How does a small protein grip a surface where greasy side chains sit beside polar ones and exposed backbone? That is the problem posed by this site on a cytochrome c domain-containing protein. Methionine, leucine and valine offer something to bury, while nearby glutamines and a threonine need hydrogen bonds to replace any water they lose.

The target sequence: MRVRPPSRPAGRLAAAGLLLALWPALAQAGDPQAGKRKAGQCQTCHGMDGVAKIPQAPNLAGQQELYLKKALTDYKTGARRNEMMSLVAPALSEQDIDDLAAYYSAIPVEVKAPP

The starting design, a 94-residue helical minibinder: SDKEKKENKKYMKDIKKVVKKLKKKRKSASGLKRYLMDMVISQLVDIKPTLKAENAGDGKKVQKLKKKFEEKHGADPKAMVKSLIEVGKRLIAW

The two are predicted to dock like this:
């Protein structure tokens, strides 16, 4: 007697439950979508795409997340100083810094060597 | 909720004060300082209607204003308001 593999949808609820259980494990890092929502004051100089709009501001797209966190933290504490960033960074919470660093570091960049 | 309405009223008061002072100070500012002041003014002025619509319970208007804000400024007005008021206060003190 051939046993048919179960093709019935009875296991779909178990799969949904497993996906929900994985979400808390990802909550420790900054949230890129929260960072995007918070980036309005950043984008006037750095762009929403992380491509700077003014020559005095660096591009942020694809920079290392830990570097962005350290730079923002250092501007917030005064360990690093810049006329503009020293005004902006102290207004950011630690969660804001984590989220903004996650957002900008996640922007994909393509690197082409010069011809 | 009543807590959210109270918070939005406080933000709208702070926005009004900060925008008024920034508009005055920007007249004697130049360079990147004026650029940042103008950015903060523009964003705060555009946040205020969203807060007012939220307190009026007009969910359709809130969504319309949030979309307009995202198109112009790339971000969500409620996610920015607290930090942006603080940046404005620091610019005034500068």
């Amino acid at each position: 007697m051939r046993v048919r593999p179960p093709s019935r949808p009875a296991g779909r609820l178990a799969a949904a439950g497993l996906l929900l259980a994985l979400w808390p494990a990802l909550a420790q890092a900054g949230d890129p979508q929260a960072g995007k929502r918070k980036a309005g004051q950043c984008q006037t100089c750095h762009g929403m795409d992380g491509v700077a709009k003014i020559p005095q501001a660096p591009n942020l797209a694809g920079q290392q997340e830990l570097y962005l966190k350290k730079a923002l933290t250092d501007y917030k504490t005064g360990a690093r100083r810049n006329e503009m960033m020293s005004l902006v960074a102290p207004a950011l919470s630690e969660q804001d810094i984590d989220d903004l660093a996650a957002y900008y570091s996640a922007i994909p960049v393509e690197v082409k060597a010069p011809p | 909720s009543d807590k959210e309405k109270k918070e939005n009223k406080k933000y709208m008061k702070d926005i009004k004060k900060v925008v008024k002072k920034l508009k005055k100070k920007r007249k004697s500012a130049s360079g990147l300082k004026r650029y940042l002041m103008d950015m903060v003014i523009s964003q705060l002025v555009d946040i205020k209607p969203t807060l007012k619509a939220e307190n009026a319970g007009d969910g359709k208007k809130v969504q319309k204003l949030k979309k307009k804000f995202e198109e112009k400024h790339g971000a969500d007005p409620k996610a920015m308001v607290k930090s942006l008021i603080e940046v404005g206060k620091r610019l005034i003190a500068w």

All structures and outcomes here are computed, not measured, so real binding may differ. Each candidate is built on and compared with the reference, meaning the best design so far.

Does the H73V, S83A candidate bind better or worse than the starting design?

Prediction: Much worse. In the binder's fourth helix, Ser83 hydrogen-bonds to target Gln41 and rests against Ala91, whereas binder His73 only grazes the target. Losing the serine hydroxyl is a plausible cause, but the substitutions come together and the candidate cannot be placed reliably on the target.

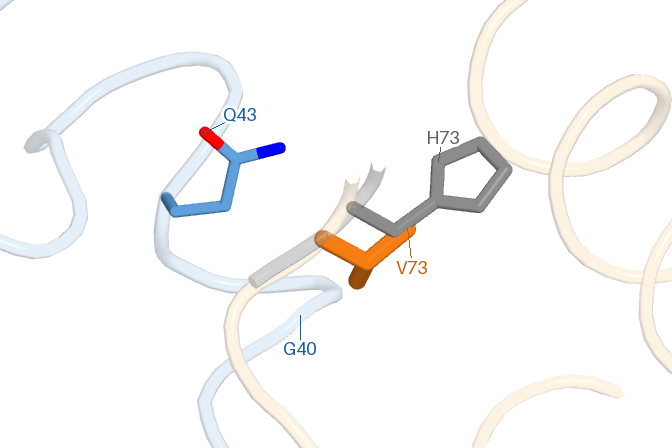
H73V near target Gly40 and Gln43, with the old side chain in gray, the new one in orange and target residues in blue. Each close-up shows one of several predicted models, with close polar atoms joined by dashes; the text goes by what most predictions agree on, which may be fewer bonds.

Is M80Q likely to gain or lose affinity?

Prediction: Likely to lose a great deal. Met80, also in the fourth helix, lies across target Lys38, Gly40 and Gln41. Glutamine has similar reach but yields no dependable complex, suggesting that this spot needs a nonpolar side chain despite its polar surroundings.

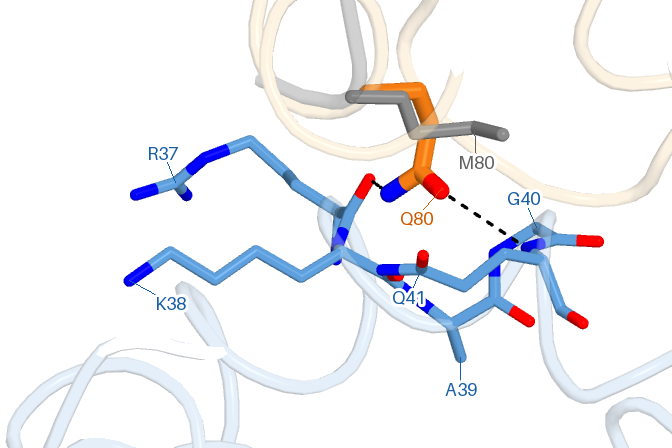
M80Q beside the target stretch from Arg37 to Gln41.

Would Y35S make the complex more or less stable?

Prediction: Far less stable. From the binder's second helix, Tyr35 leans on target Thr44 and hydrogen-bonds to its backbone. Serine keeps a hydroxyl but is probably too short for either job, and the binding mode becomes uncertain.

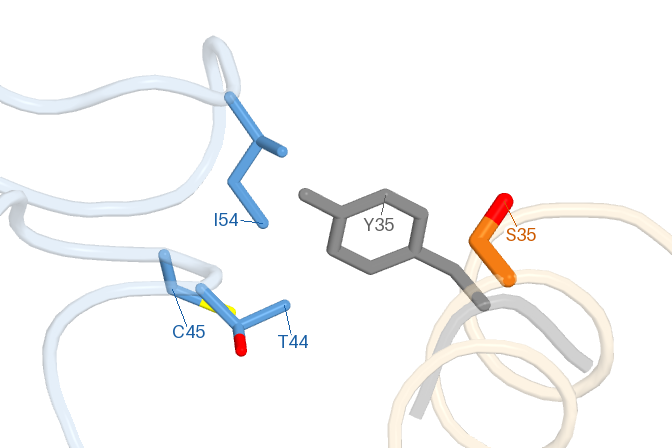
Y35S with target Thr44, Cys45 and Ile54.

Are Q43A and D76T likely to reinforce the interaction?

Prediction: No, they likely undermine it severely. Binder Gln43 hydrogen-bonds to the backbone of target Gly40, and the binder's loop residue Asp76 pairs backbone to backbone with target Arg37. No convincing complex survives. Alanine lacks the bonding amide and threonine may reshape the loop, so either could be responsible.

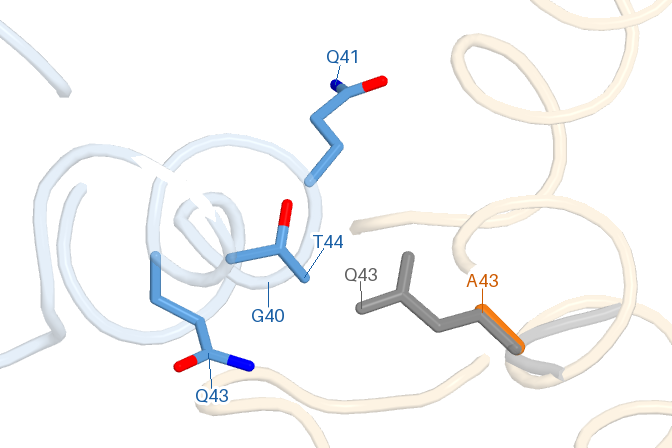
Binder Q43A with target Gly40, Gln41, Gln43 and Thr44.

Do H73V and W94R strengthen, weaken or preserve binding?

Prediction: They weaken it, by this estimate. Trp94, the binder's last residue, covers target Glu83, Met84 and Leu87, while His73 in its third helix brushes target Gly40, Gln43 and Met48. Arginine would bring charge to a largely greasy patch, but without a trustworthy structure or separate tests, the cause stays open.

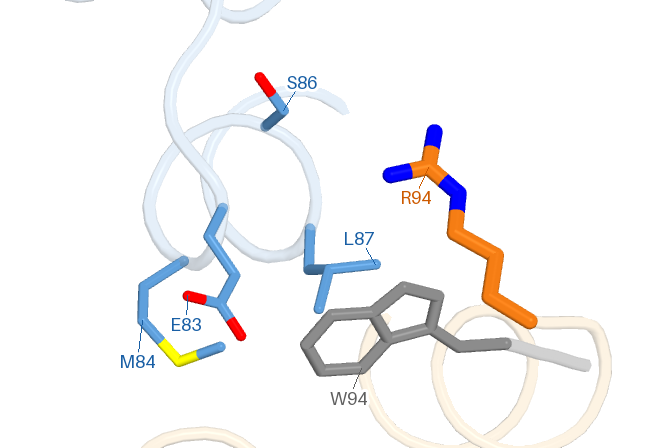
W94R with target Glu83, Met84 and Leu87.

Is W94Q favourable or unfavourable for binding?

Prediction: Strongly favourable. Glutamine at the binder's tip keeps only the contact with target Leu87, but binder Leu36 now reaches target Leu87 and Val88. The bulky tryptophan may have kept the second helix from settling onto this hydrophobic patch. The W94Q candidate becomes the reference.

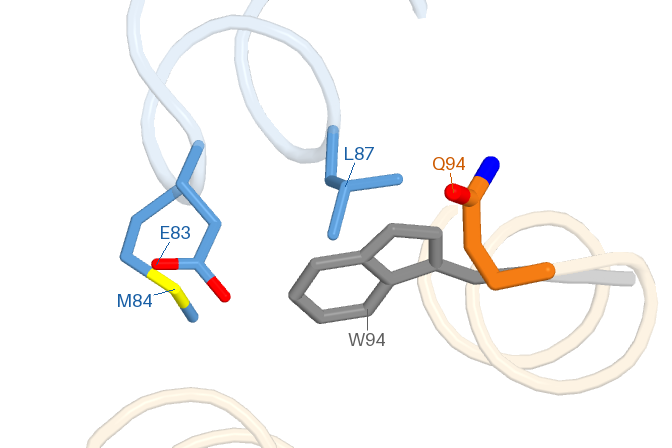
W94Q with target Glu83, Met84 and Leu87.

Does the L84Q candidate bind better or worse than this new reference?

Prediction: Worse; binding drops sharply. Whether leucine or glutamine, this fourth-helix residue hardly meets target Gln41, so its own contacts explain little. Binder Met39 does lose its packing against that glutamine, which hints at an indirect effect.

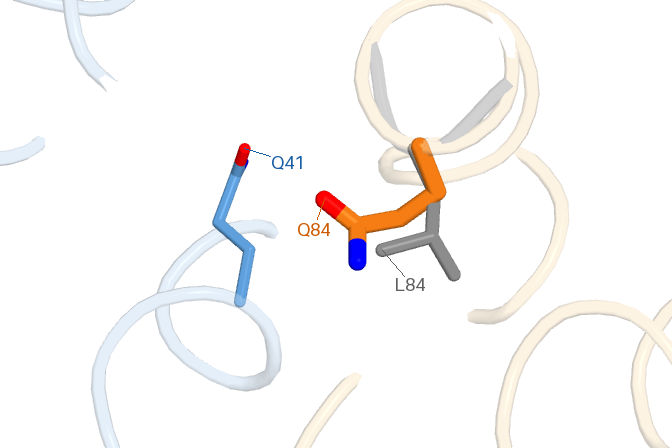
L84Q beside target Gln41.

Is a candidate with L36W and H73Q likely to gain or lose affinity?

Prediction: Likely to lose heavily. Binder Leu36 nestles among target Met84, Leu87 and Val88, where tryptophan may simply not fit. The candidate has no well-defined bound position, and a contribution from replacing the binder's peripheral His73 cannot be excluded.

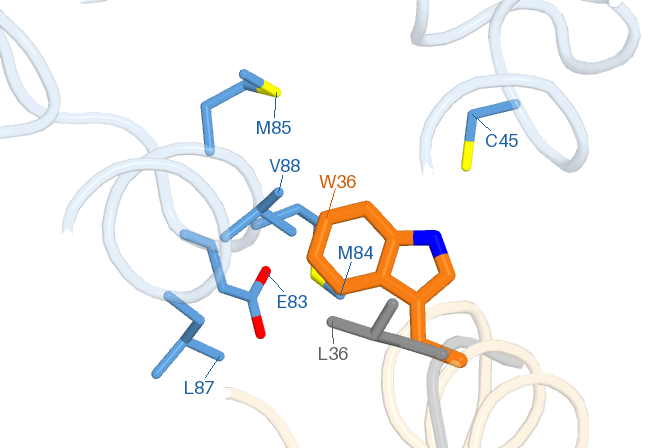
L36W with target Cys45, Met84, Leu87 and Val88.

With Q43N and R90K in the binder, would the complex be more or less stable?

Prediction: Much less stable. Both substitutions keep the chemistry but shorten the reach. Binder Gln43 bonds to the backbone of target Gly40, and binder Arg90 lies along target Leu87 and Pro90. Length may matter at either position, though the new complex is too uncertain to say which.

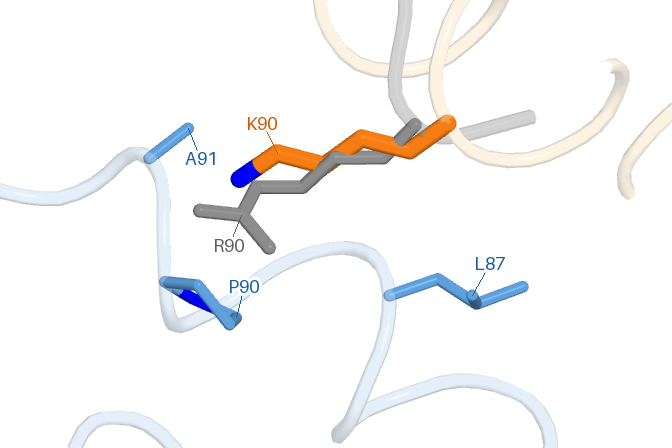
R90K with target Leu87, Pro90 and Ala91.

Is K33E likely to reinforce the interaction?

Prediction: No, it likely undermines it badly. Lys33, in the binder's second helix, only skims target Glu83 and Met84, yet with glutamate the binder finds no secure placement. Repulsion from Glu83 is a reasonable guess, since charges act without close contact.

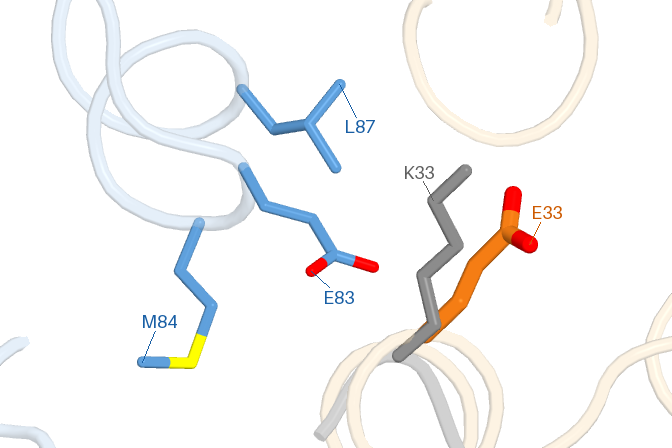
K33E with target Glu83, Met84 and Leu87.

Would K33G with L91P strengthen, weaken or preserve binding?

Prediction: Weaken it greatly, by this estimate. Binder Lys33 is marginal to the interface, as is binder Leu91 near target Leu87, but both sit in helices. Glycine loosens a helix and proline interrupts its hydrogen bonding, so damage to the fold could explain why no clear complex emerges.

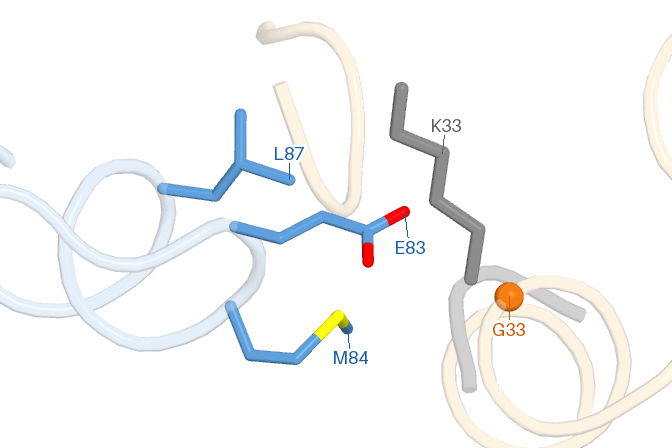
K33G with target Glu83, Met84 and Leu87.

Is the pairing of K72Q and D76Y favourable or unfavourable?

Prediction: Very unfavourable. Binder Lys72 scarcely reaches target Gln43, while binder Asp76 holds target Arg37 through packing and a backbone hydrogen bond. Tyrosine has the same backbone groups but might distort the loop. The resulting arrangement is unreliable, and the two effects cannot be separated.

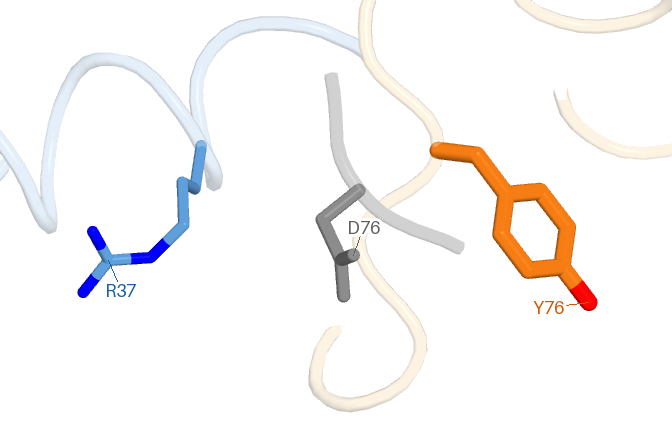
D76Y beside target Arg37.

Does a candidate carrying M39S and L84Q bind better or worse than the reference?

Prediction: Better; binding improves. In the second helix, Met39 rested on target Gln41 and Thr44; serine still touches Thr44 and adds a hydrogen bond to it. Binder Gln84 now settles against target Gln41, although binder Leu36 lets go of target Leu87.

Because L84Q alone is harmful on the same reference, M39S makes the difference here, perhaps by clearing room around Gln41. Whether it would help alone is untested. Both substitutions join W94Q in the reference.

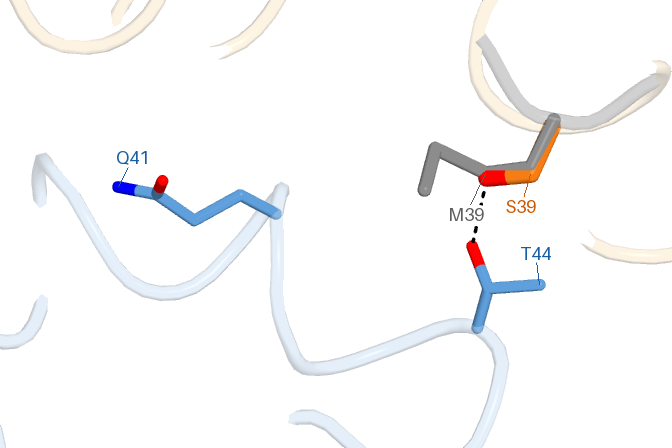
M39S with target Gln41 and Thr44.

Is A75M likely to gain or lose affinity?

Prediction: Likely to lose a lot. Ala75, in the binder's loop, touches target Arg37, and methionine extends that to Lys38, Gly40 and Gln41. The backbones of binder Lys72 and His73 also bond to target Gln43. However, binder Ser39, Gln43 and Asp76 lose their hydrogen bonds to target Thr44, Gly40 and Arg37, respectively. The added bulk seems to lever more valuable contacts apart.

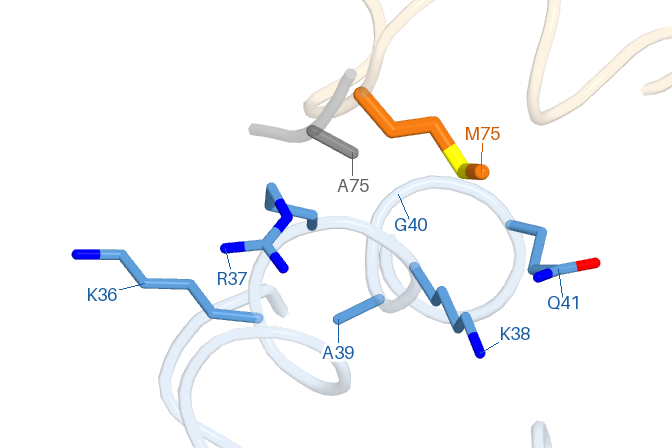
A75M along the target stretch from Lys36 to Gln41.

Would K33R and S39N leave the complex more or less stable?

Prediction: About equally stable. Binder Asn39 keeps serine's hydrogen bond and packing with target Thr44. Arg33 retains the binder's positive charge but sits more loosely on target Met84 than lysine now does, while binder Leu36 regains target Leu87. The essential chemistry appears intact, and the reference is unchanged.

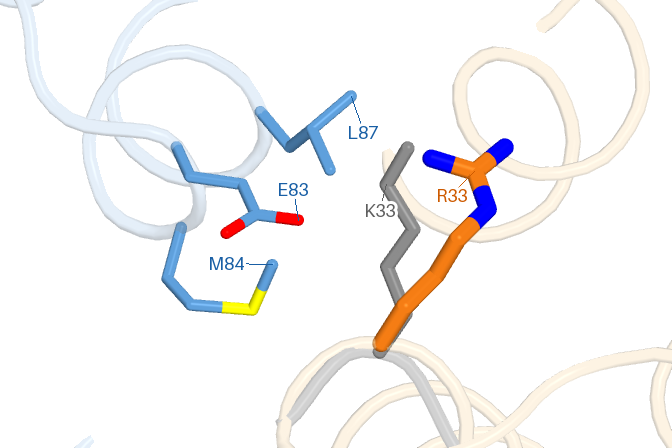
K33R with target Glu83, Met84 and Leu87.

Is the interaction likely to be reinforced by R90M?

Prediction: No, likely undermined, and by a wide margin. In the binder's fourth helix, Arg90 spans target Leu87 and Pro90, whereas methionine touches only Pro90. As lysine also featured in a poor candidate, arginine's length and shape may matter more than charge or greasiness alone.

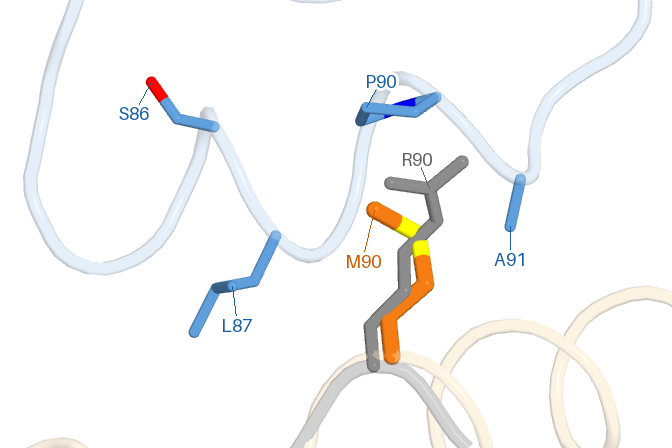
R90M with target Ser86, Leu87, Pro90 and Ala91.

Does H73L strengthen, weaken or preserve binding?

Prediction: Preserves it, by this estimate. Leucine turns the glancing contacts of binder His73 into firmer packing on target Gln43. Covering a polar residue at the rim probably earns little, and the reference keeps histidine.

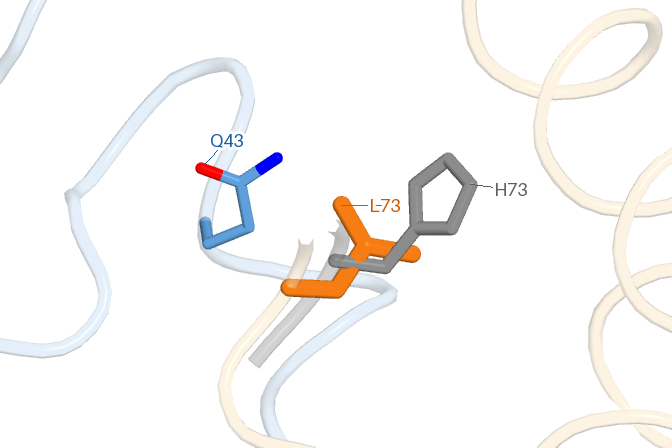
H73L beside target Gln43.

Is A75G favourable or unfavourable for binding?

Prediction: Favourable. Glycine gives up alanine's packing on target Arg37, only brushing it along with Lys36, Gly40 and Met48. Binder Ala79 loses target Lys38, but the backbone of binder His73 gains a hydrogen bond to target Gln43. That bond also appears with methionine, so glycine's advantage may be a small, flexible residue that permits it without sacrificing existing hydrogen bonds. A75G is kept.

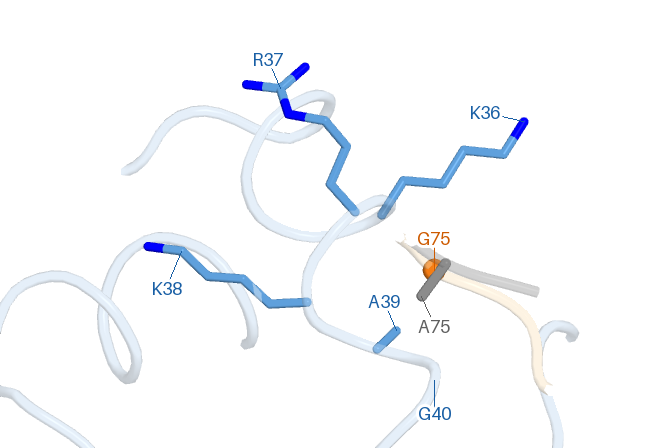
A75G along the target stretch from Lys36 to Gly40.

The best design overall carries M39S, A75G, L84Q and W94Q. Its interface is modelled with confidence, and it is predicted to bind far better than the start.

Its sequence: SDKEKKENKKYMKDIKKVVKKLKKKRKSASGLKRYLMDSVISQLVDIKPTLKAENAGDGKKVQKLKKKFEEKHGGDPKAMVKSQIEVGKRLIAQ

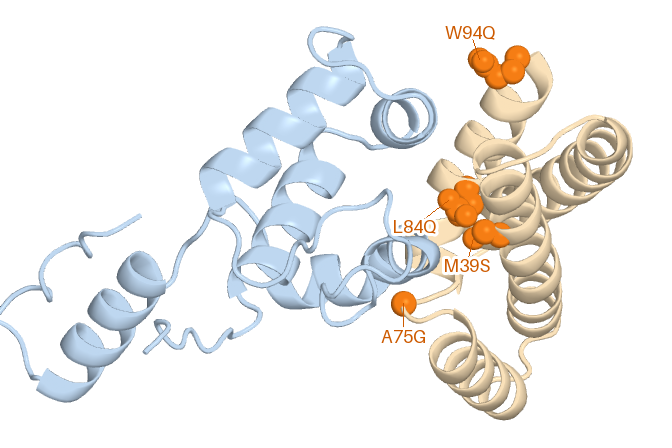
The final complex, with the target in pale blue, the binder in pale orange and side chains that differ from the start as orange spheres.

So what does this target want? Along its stretch from Arg37 to Thr44, the predictions favour well-placed hydrogen bonds, often to backbone. On the binder, that means Tyr35 and a small polar residue at 39 facing target Thr44, with Gln84 accepted once Met39 is gone, and nonpolar Met80 packed alongside. Binder Gln43, Asp76 and Ser83 complete the network and look worth keeping, though each was changed only in a pair.

On the target's hydrophobic patch from Met84 to Ala91, the favoured design uses binder Leu32, Leu36 and the long Arg90, with glutamine in place of tryptophan at 94. The binder's loop does best with glycine at 75, and its position 73 tolerates leucine. The predictions argue against bulk at binder position 75, negative charge at 33 and, less certainly, a large ring at 36 or helix-breaking residues within the helices. Extra contact looks like a poor trade when it displaces the hydrogen bonds already there.